Reshaping a minibinder against an Acidobacteriaceae conserved domain protein

The target is a conserved domain protein from Acidobacteriaceae, or possibly one domain of it: MAIRLMEAWALLLYFDCLMRFGNFEKLYAAVRSCPRRQSSHADLDALCRAMDLACVFYFKRVLCLQRSAATAVMFRRQGYAADLVIGVQLLPFYSHAWVECNGRVVNDRPYVRDKFQVLERC

The starting minibinder is: GLSEIERRLGARAVEVMPENLSEAEYRESVARARRILREEDYDFPPELTRIFLDAMEDVLARGDVRFAN

Backbone model:
């Protein structure tokens, strides 16, 4: 838990900095370039709990894109086939990001896939 | 200028426009996106809001309103 919590928090900080000092393109490239590792030692529920706890202890509000990018990278580092998914809703207009793994939404409510039009996944 | 990913997202945004929204509903969505950008209330990166806004405006400006009959 402690190792996964530190990893999750560091990834939140990394993507926070990319959003603040960089741009969307740099964030997207960072996620797209992250390879799936060949083995996994961590339980998927434990990874989710570590990210949730890291979000609670983060020093400012964690945005959905920041959290989802960090989650996708953390899952891939543990051997999971995780996709960062970016979607939009027109009425009312709203943008959202989440993570899918094995065809399932893992860090948000299951119905986000039905609610939003998918623009991109990486 | 837009990066490659931003241009691809713009084209994708036009491609996935819902067919079941009227022109009035598209204009309401545009107005909301413009308000978000004007008020600087960014829960999501403003670059993505601008990309989608530009796509909606392109569809409306071209007179291609039959998406949402």
């Amino acid at each position: 838990m402690a190792i996964r919590l530190m990893e999750a928090w560091a990834l939140l900080l990394y993507f926070d900095c990319l959003m603040r000092f960089g741009n969307f393109e740099k964030l997207y490239a960072a996620v797209r370039s992250c390879p799936r590792r060949q083995s996994s030692h961590a339980d998927l529920d434990a990874l989710c709990r570590a990210m949730d706890l890291a979000c609670v202890f983060y020093f400012k509000r964690v945005l959905c894109l920041q959290r989802s990018a960090a989650t996708a990278v953390m899952f891939r580092r543990q051997g999971y086939a995780a996709d960062l998914v970016i979607g939009v809703q027109l009425l009312p207009f709203y943008s959202h990001a989440w993570v899918e793994c094995n065809g399932r939404v893992v860090n948000d409510r299951p119905y986000v896939r039905d609610k939003f039009q998918v623009l991109e996944r990486c | 200028g837009l990066s490659e990913i931003e241009r691809r997202l713009g084209a994708r945004a036009v491609e996935v426009m819902p067919e079941n929204l009227s022109e009035a509903e598209y204009r309401e969505s545009v107005a909301r996106a413009r308000r978000i950008l004007r008020e600087e209330d960014y829960d999501f990166p403003p670059e993505l809001t601008r990309i989608f806004l530009d796509a909606m405006e392109d569809v409306l400006a071209r007179g291609d309103v039959r998406f949402a009959n």

Every structure and outcome here comes from a model's prediction, not from an experiment.

What does R12Y+E25R+F44L+L48M do to the starting binder, our first reference? Prediction: affinity decreases sharply. No reliable complex emerges, so the new contacts are unknown. In the reference, binder R12 lies against target L119, E25 against target L91, loop residue F44 against target C64, S95 and H96, and L48 against target F24. The substitutions disturb all three binder helices and a loop at once, so none can be singled out.

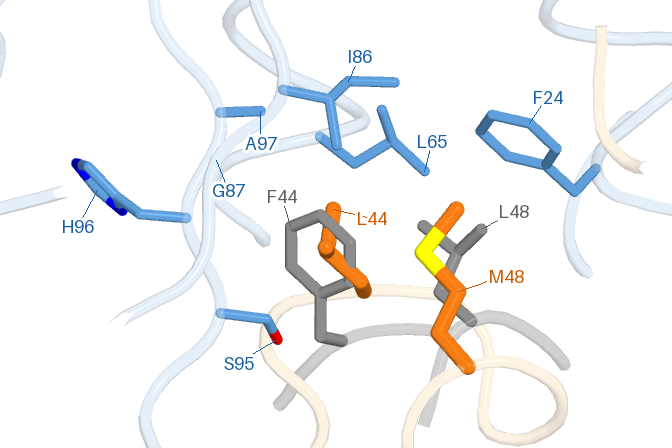
F44L+L48M near target F24, L65, I86 and S95, with old side chains in gray, new ones in orange and target residues in blue. Dashes in these pictures mark polar contacts in a single prediction; only those that persist from model to model count as bonds in the text.

What about Y26K, in the binder's second helix? Prediction: the substitution impairs binding. Neither tyrosine nor lysine holds a steady target contact here, yet binder M17 loses its packing against target L90. Perhaps the aromatic ring supports the binder's own fold, making the effect indirect.

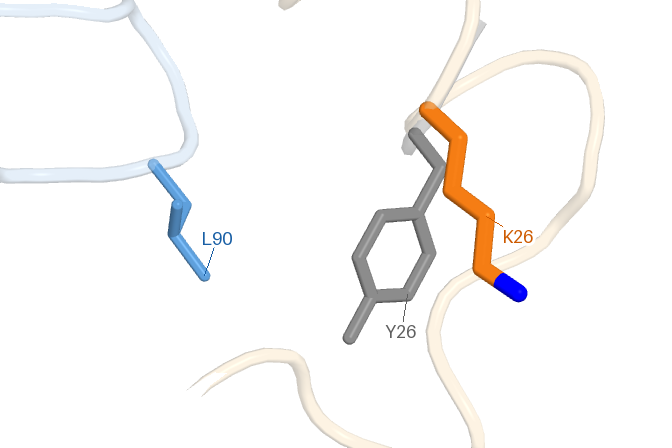
Y26K with target L90.

How does R12I+E25L+F44W+F52V fare? Prediction: affinity is essentially unchanged, and the reference stays. The binder shifts, with I12 meeting target Q117 instead of L119 and L25 covering target L91 and P92. W44 trades target C64 for I86, while the small V52 keeps target F93 but gives up V88 and L90. Gains and losses in nonpolar packing may cancel.

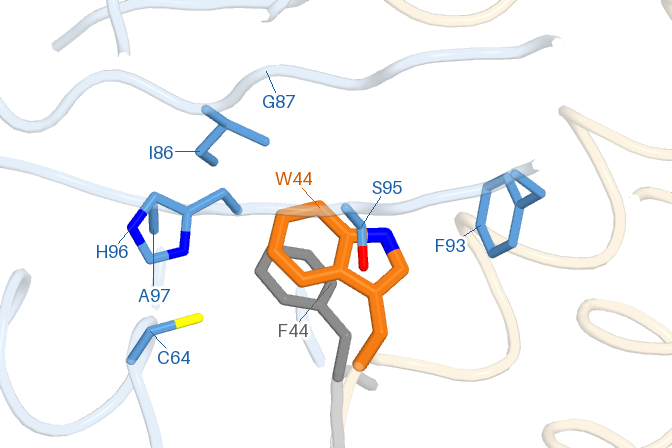
F44W among target C64, I86, S95 and H96.

What happens with S3R, near the binder's N-terminus? Prediction: binding weakens. Serine rests against target E25, and although arginine could in principle pair with that acid, it finds no steady partner. Binder I5 also loses target E120, and binder R8 loses its hydrogen bond to target Y28, suggesting that the first helix sits less well.

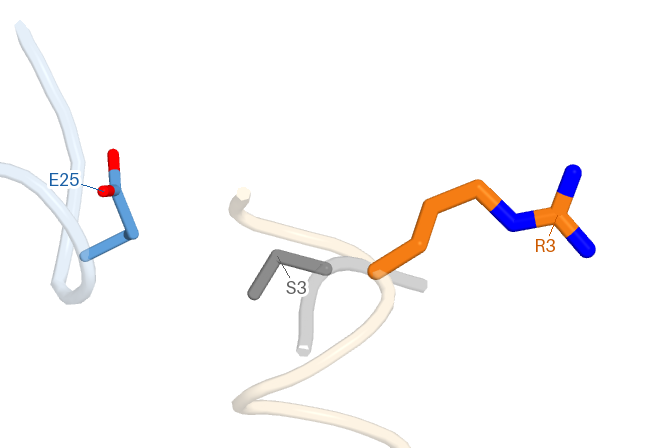
S3R beside target E25.

Does D43W, in the loop before the binder's third helix, make a difference? Prediction: affinity holds about level, so the substitution is not kept. Aspartate's salt bridge to target R61 gives way to a tryptophan that only grazes target C64. Binder E47 picks up contacts with target N23 and F24, which may compensate.

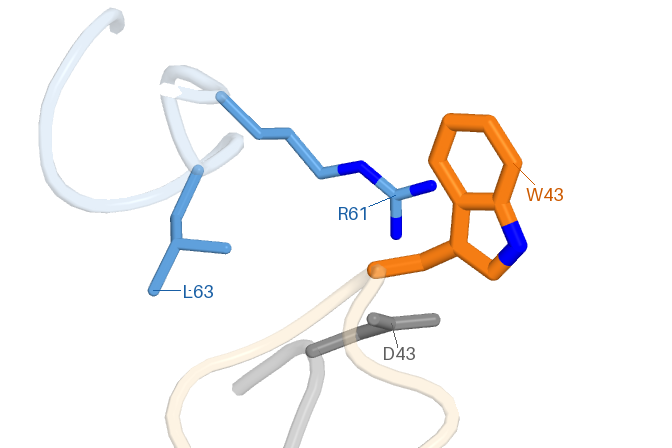
D43W with target R61 and L63.

And Y42G, one position earlier? Prediction: binding improves, and this candidate becomes the reference. The tyrosine only brushes target R61 and L63, whereas glycine makes a backbone hydrogen bond to R61. Glycine allows backbone angles that other residues resist, which may let the loop settle against the target.

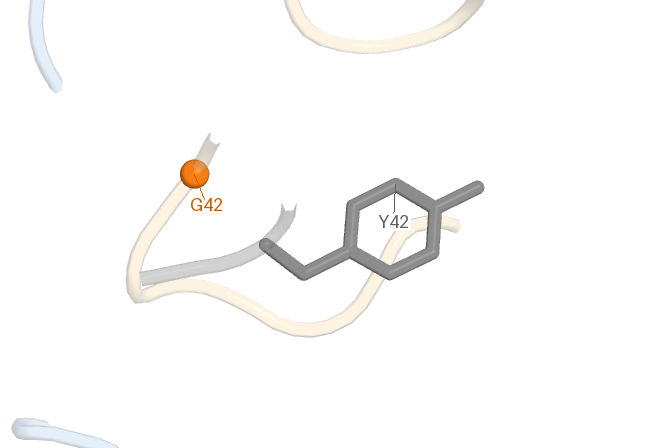
Y42G, with the old binder overlaid on the new pose and no target residue near enough to draw.

What does A33S+P45D do on that background? Prediction: affinity falls steeply. In the second helix, S33 still packs against target F93 and adds a hydrogen bond to its backbone. Loop residue P45, which lay against target L63 and L65, becomes an aspartate that hydrogen bonds to the backbone of target C64, L65 and S95. However, the binder shifts, and its L9 and A13 lose target L119. The new polar contacts apparently do not repay the lost packing.

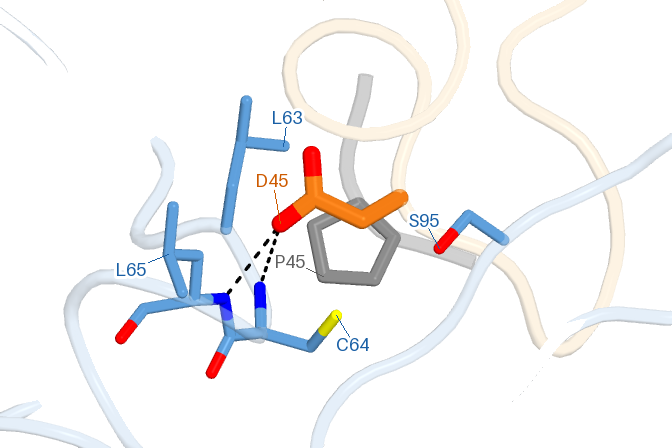
P45D near target L63, C64, L65 and S95, with the old binder overlaid on the new pose.

What does P45D do alone? Prediction: it impairs binding, though less than the pair does. D45 packs against target L63 and C64 and hydrogen bonds to the L65 backbone, and binder L9 and A13 again lose target L119. Proline's rigid, nonpolar ring probably suits this leucine patch better than a charge. The comparison also suggests that A33S adds a cost, at least alongside D45.

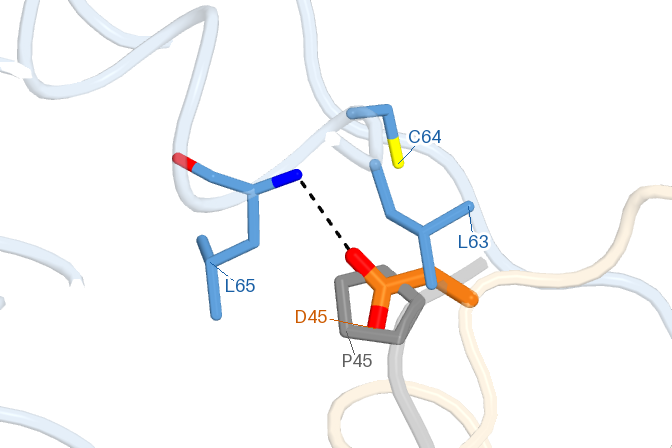
P45D by itself near target L63, C64 and L65, with the old binder overlaid on the new pose.

How about G1P+A33S+F44E+A68P? Prediction: a large decrease in affinity. Binder positions 1 and 68 have no steady target contact before or after, and S33 again bonds to the target F93 backbone. F44 had been nestled among target C64, L65, I86 and S95 through A97, but E44 holds none of them in the shifted pose. Losing that packing could matter, though the substitutions cannot be separated.

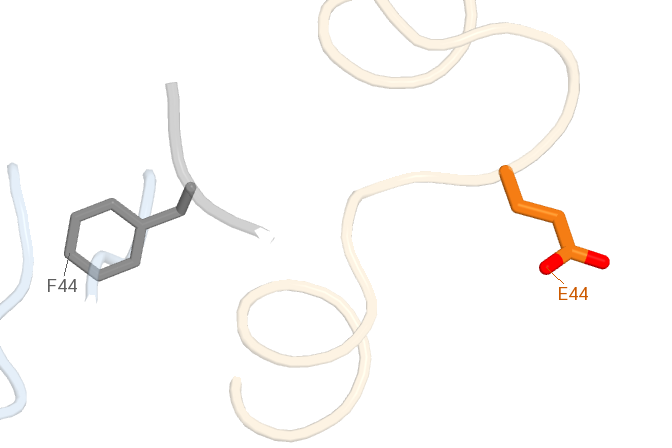
F44E, with the old binder overlaid on the new pose and no target residue within drawing range.

What comes of S22T+F44E? Prediction: affinity increases, and both substitutions enter the reference. Binder position 22 stays clear of the target. This time E44 packs against target Y94 and S95 and hydrogen bonds to both the side chain and backbone of S95, while binder R12 gains a salt bridge to target E120. Glutamate can evidently be accommodated at 44, so its surroundings seem to matter. An indirect contribution from T22 remains possible.

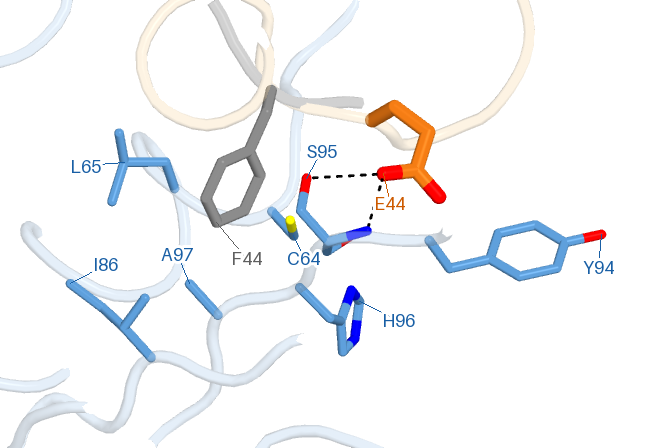
F44E with target L65, I86, Y94, S95 and H96.

Where does M17K+E25Q+E44R+T49E lead? Prediction: binding is strongly impaired. K17 loses methionine's packing against target L90, and Q25 keeps only a faint touch on target L91. R44 abandons the hydrogen bonds to target S95 and merely skims L63, while E49 retains threonine's contacts with target F93 and S95. The losses at 17 and 44 are plausible causes, but neither is isolated.

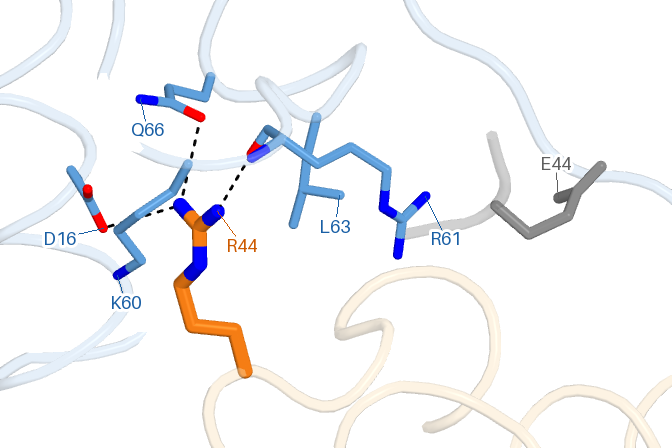
E44R near target K60, R61 and L63, with the old binder overlaid on the new pose.

What is the effect of I5R+E6R+R12M+L48E? Prediction: affinity drops greatly. The complex cannot be placed with confidence, leaving only the old contacts to reason from. Binder I5 and L48 both pack against target F24, with E6 at its edge, and charging those two nonpolar positions is probably costly. Methionine also cannot reproduce R12's salt bridge to target E120.

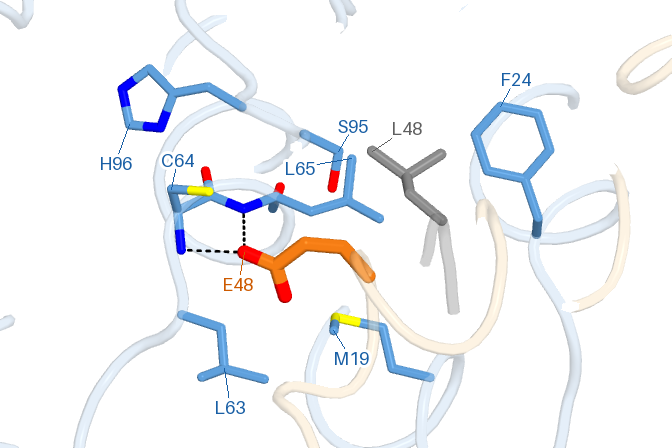
L48E with target F24, L65, S95 and H96.

How does the binder respond to S3K+R12E+A33K+E47K? Prediction: binding is much weaker. Again there is no dependable pose. R12E would put an acid beside target E120, and A33K would put a long, charged chain where alanine meets target F93. Either might be disruptive, as might the lysines replacing binder S3, next to target E25, and binder E47, at the fringe of target F24.

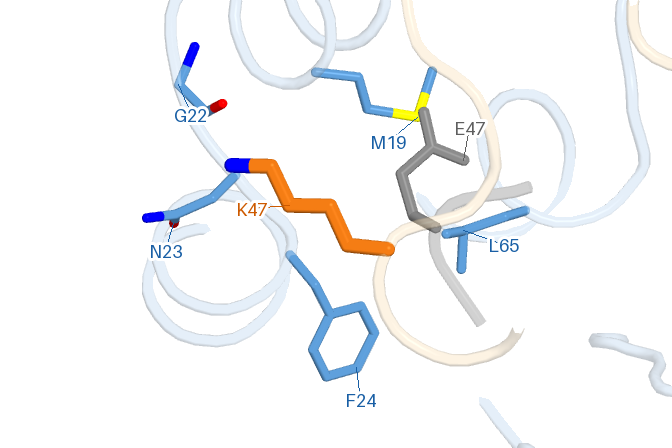
E47K near target M19, F24 and L65, with the variant overlaid on the earlier design's pose.

What about E6L+E25R? Prediction: affinity decreases. L6 packs against target F24, which glutamate only skimmed, and binder R25 keeps the contact with target L91. Elsewhere, binder R32 loses its packing and backbone hydrogen bond with target F93, and binder I5 loses target E120. These more distant losses may outweigh the added nonpolar contact.

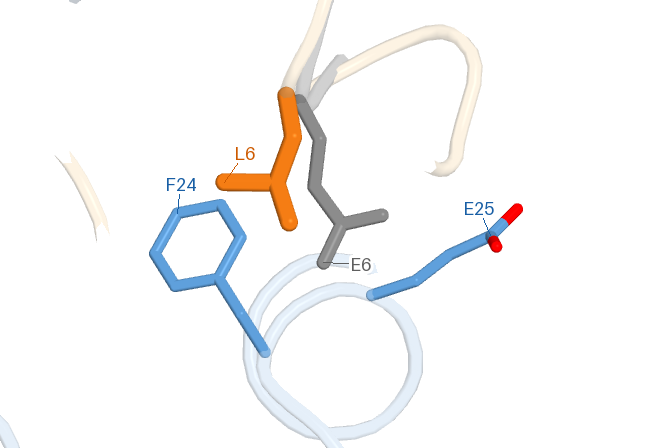
E6L beside target F24 and E25.

What does R8V+A13V+R32Q+E44V change? Prediction: there is no appreciable change in affinity, and the reference stands. V8 gives up the salt bridge to target E120 but also removes a positive charge close to target R32. V13 packs against target V88. Binder Q32 keeps only target F93, and V44 touches target S95 without hydrogen bonding. Those polar contacts appear replaceable, at least in this combination.

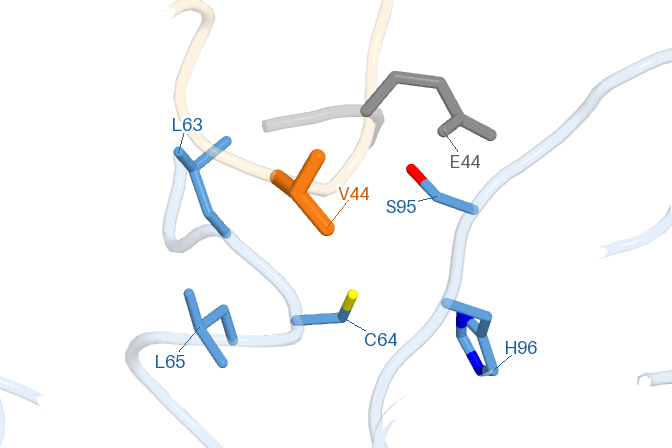
E44V near target C64, S95 and H96, with the old binder overlaid on the new pose.

How does E15R+V16A+P18A+F52M compare? Prediction: binding improves, making this the new reference. In the first helix, R15 and A18 have no steady target contact, and A16 largely withdraws from target Q117 and L119. In the third, M52 keeps target F93 and S95 but releases V88 and L119. The binder shifts, bringing its L9 onto target I86, M17 onto target F93 and E6 onto target F24. Smaller or more flexible side chains may permit a better seating, though no single substitution can take the credit.

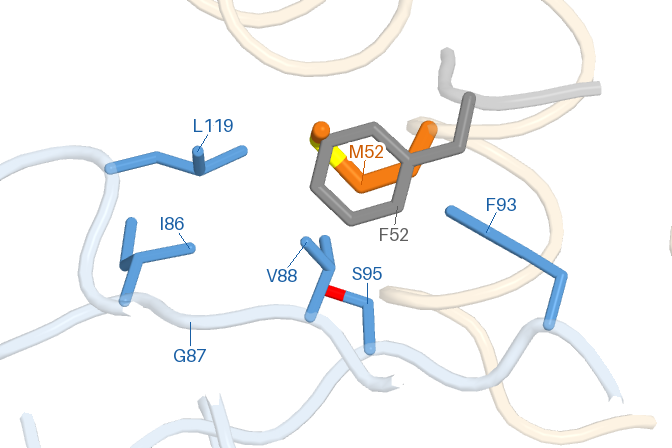
F52M among target V88, F93, S95 and L119.

What follows from A16M+E47P? Prediction: affinity stays roughly the same, and neither substitution is carried forward. M16 packs against target L90 and Q117, which alanine only grazed, while P47 remains peripheral near target L63. Binder L9 loses target I86 and binder I5 loses target E120, so the packing seems to be redistributed without net gain.

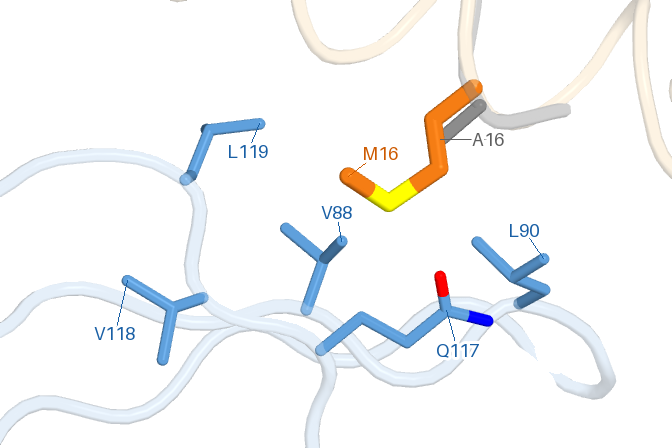
A16M with target L90, Q117 and L119.

What does L9K+L21F+E25D+L48F do? Prediction: it severely impairs binding. No credible pose is found. Binder L21 and E25 were only lightly engaged near target L91, but L9 packed against target F24, I86 and E120, and L48 against target I86 and S95 through A97. A charge at 9 or a bulky ring at 48 could spoil that fit, though the cause is unresolved.

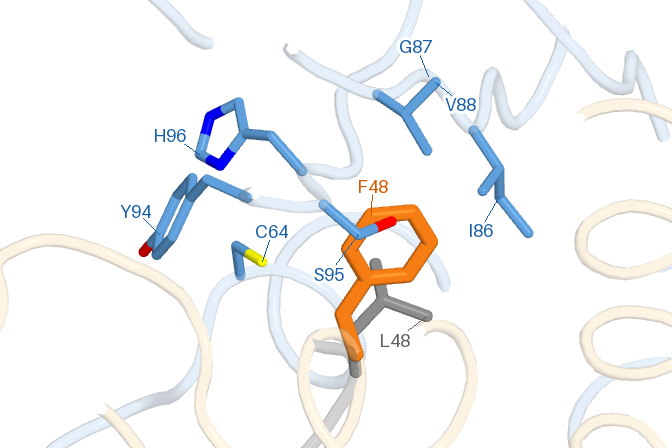
L48F near target I86, S95 and H96, with the variant overlaid on the earlier design's pose.

The best design overall carries E15R+V16A+P18A+S22T+Y42G+F44E+F52M. It has a confidently modelled interface and is predicted to bind far better than the starting binder.

Its sequence is: GLSEIERRLGARAVRAMAENLTEAEYRESVARARRILREEDGDEPPELTRIMLDAMEDVLARGDVRFAN

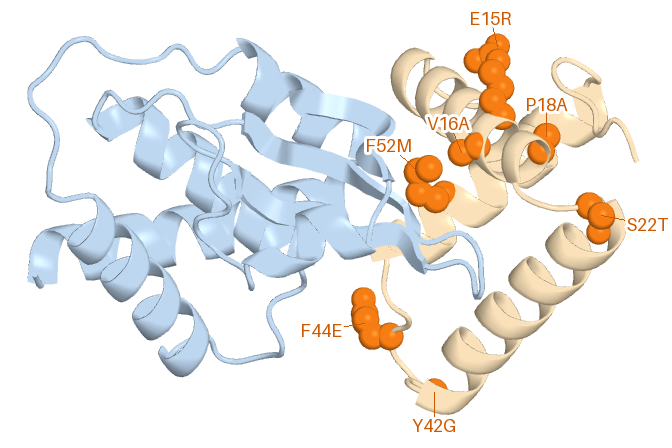
The whole final complex, with the target in pale blue, the binder in pale orange and side chains that differ from the start as orange spheres.

For this target, the predictions favor nonpolar packing in two main areas. Target F93 is surrounded by binder M17, A33, T49, M52, L53 and M56, where alanine at 33 and a flexible methionine at 52 appear to fit well. Target F24 and I86 are covered by the aliphatic binder residues I5, L9, L48 and I51. Around these areas, the best design uses arginines at binder 8 and 12 to pair with target E120, and small hydroxyl side chains at 29 and 49 to bond with the target backbone. The arginines seem less essential, since each is replaced in a candidate with little predicted change.

In the binder's loop, the predictions favor glycine at 42 and proline at 45. Position 44 depends on context, and its glutamate has no steady target contact in the final complex. They disfavor S3R, Y26K and P45D individually. Charges at binder 5, 9, 17, 33 or 48, and serine at 33, are also worth avoiding, although that evidence comes only from combined substitutions.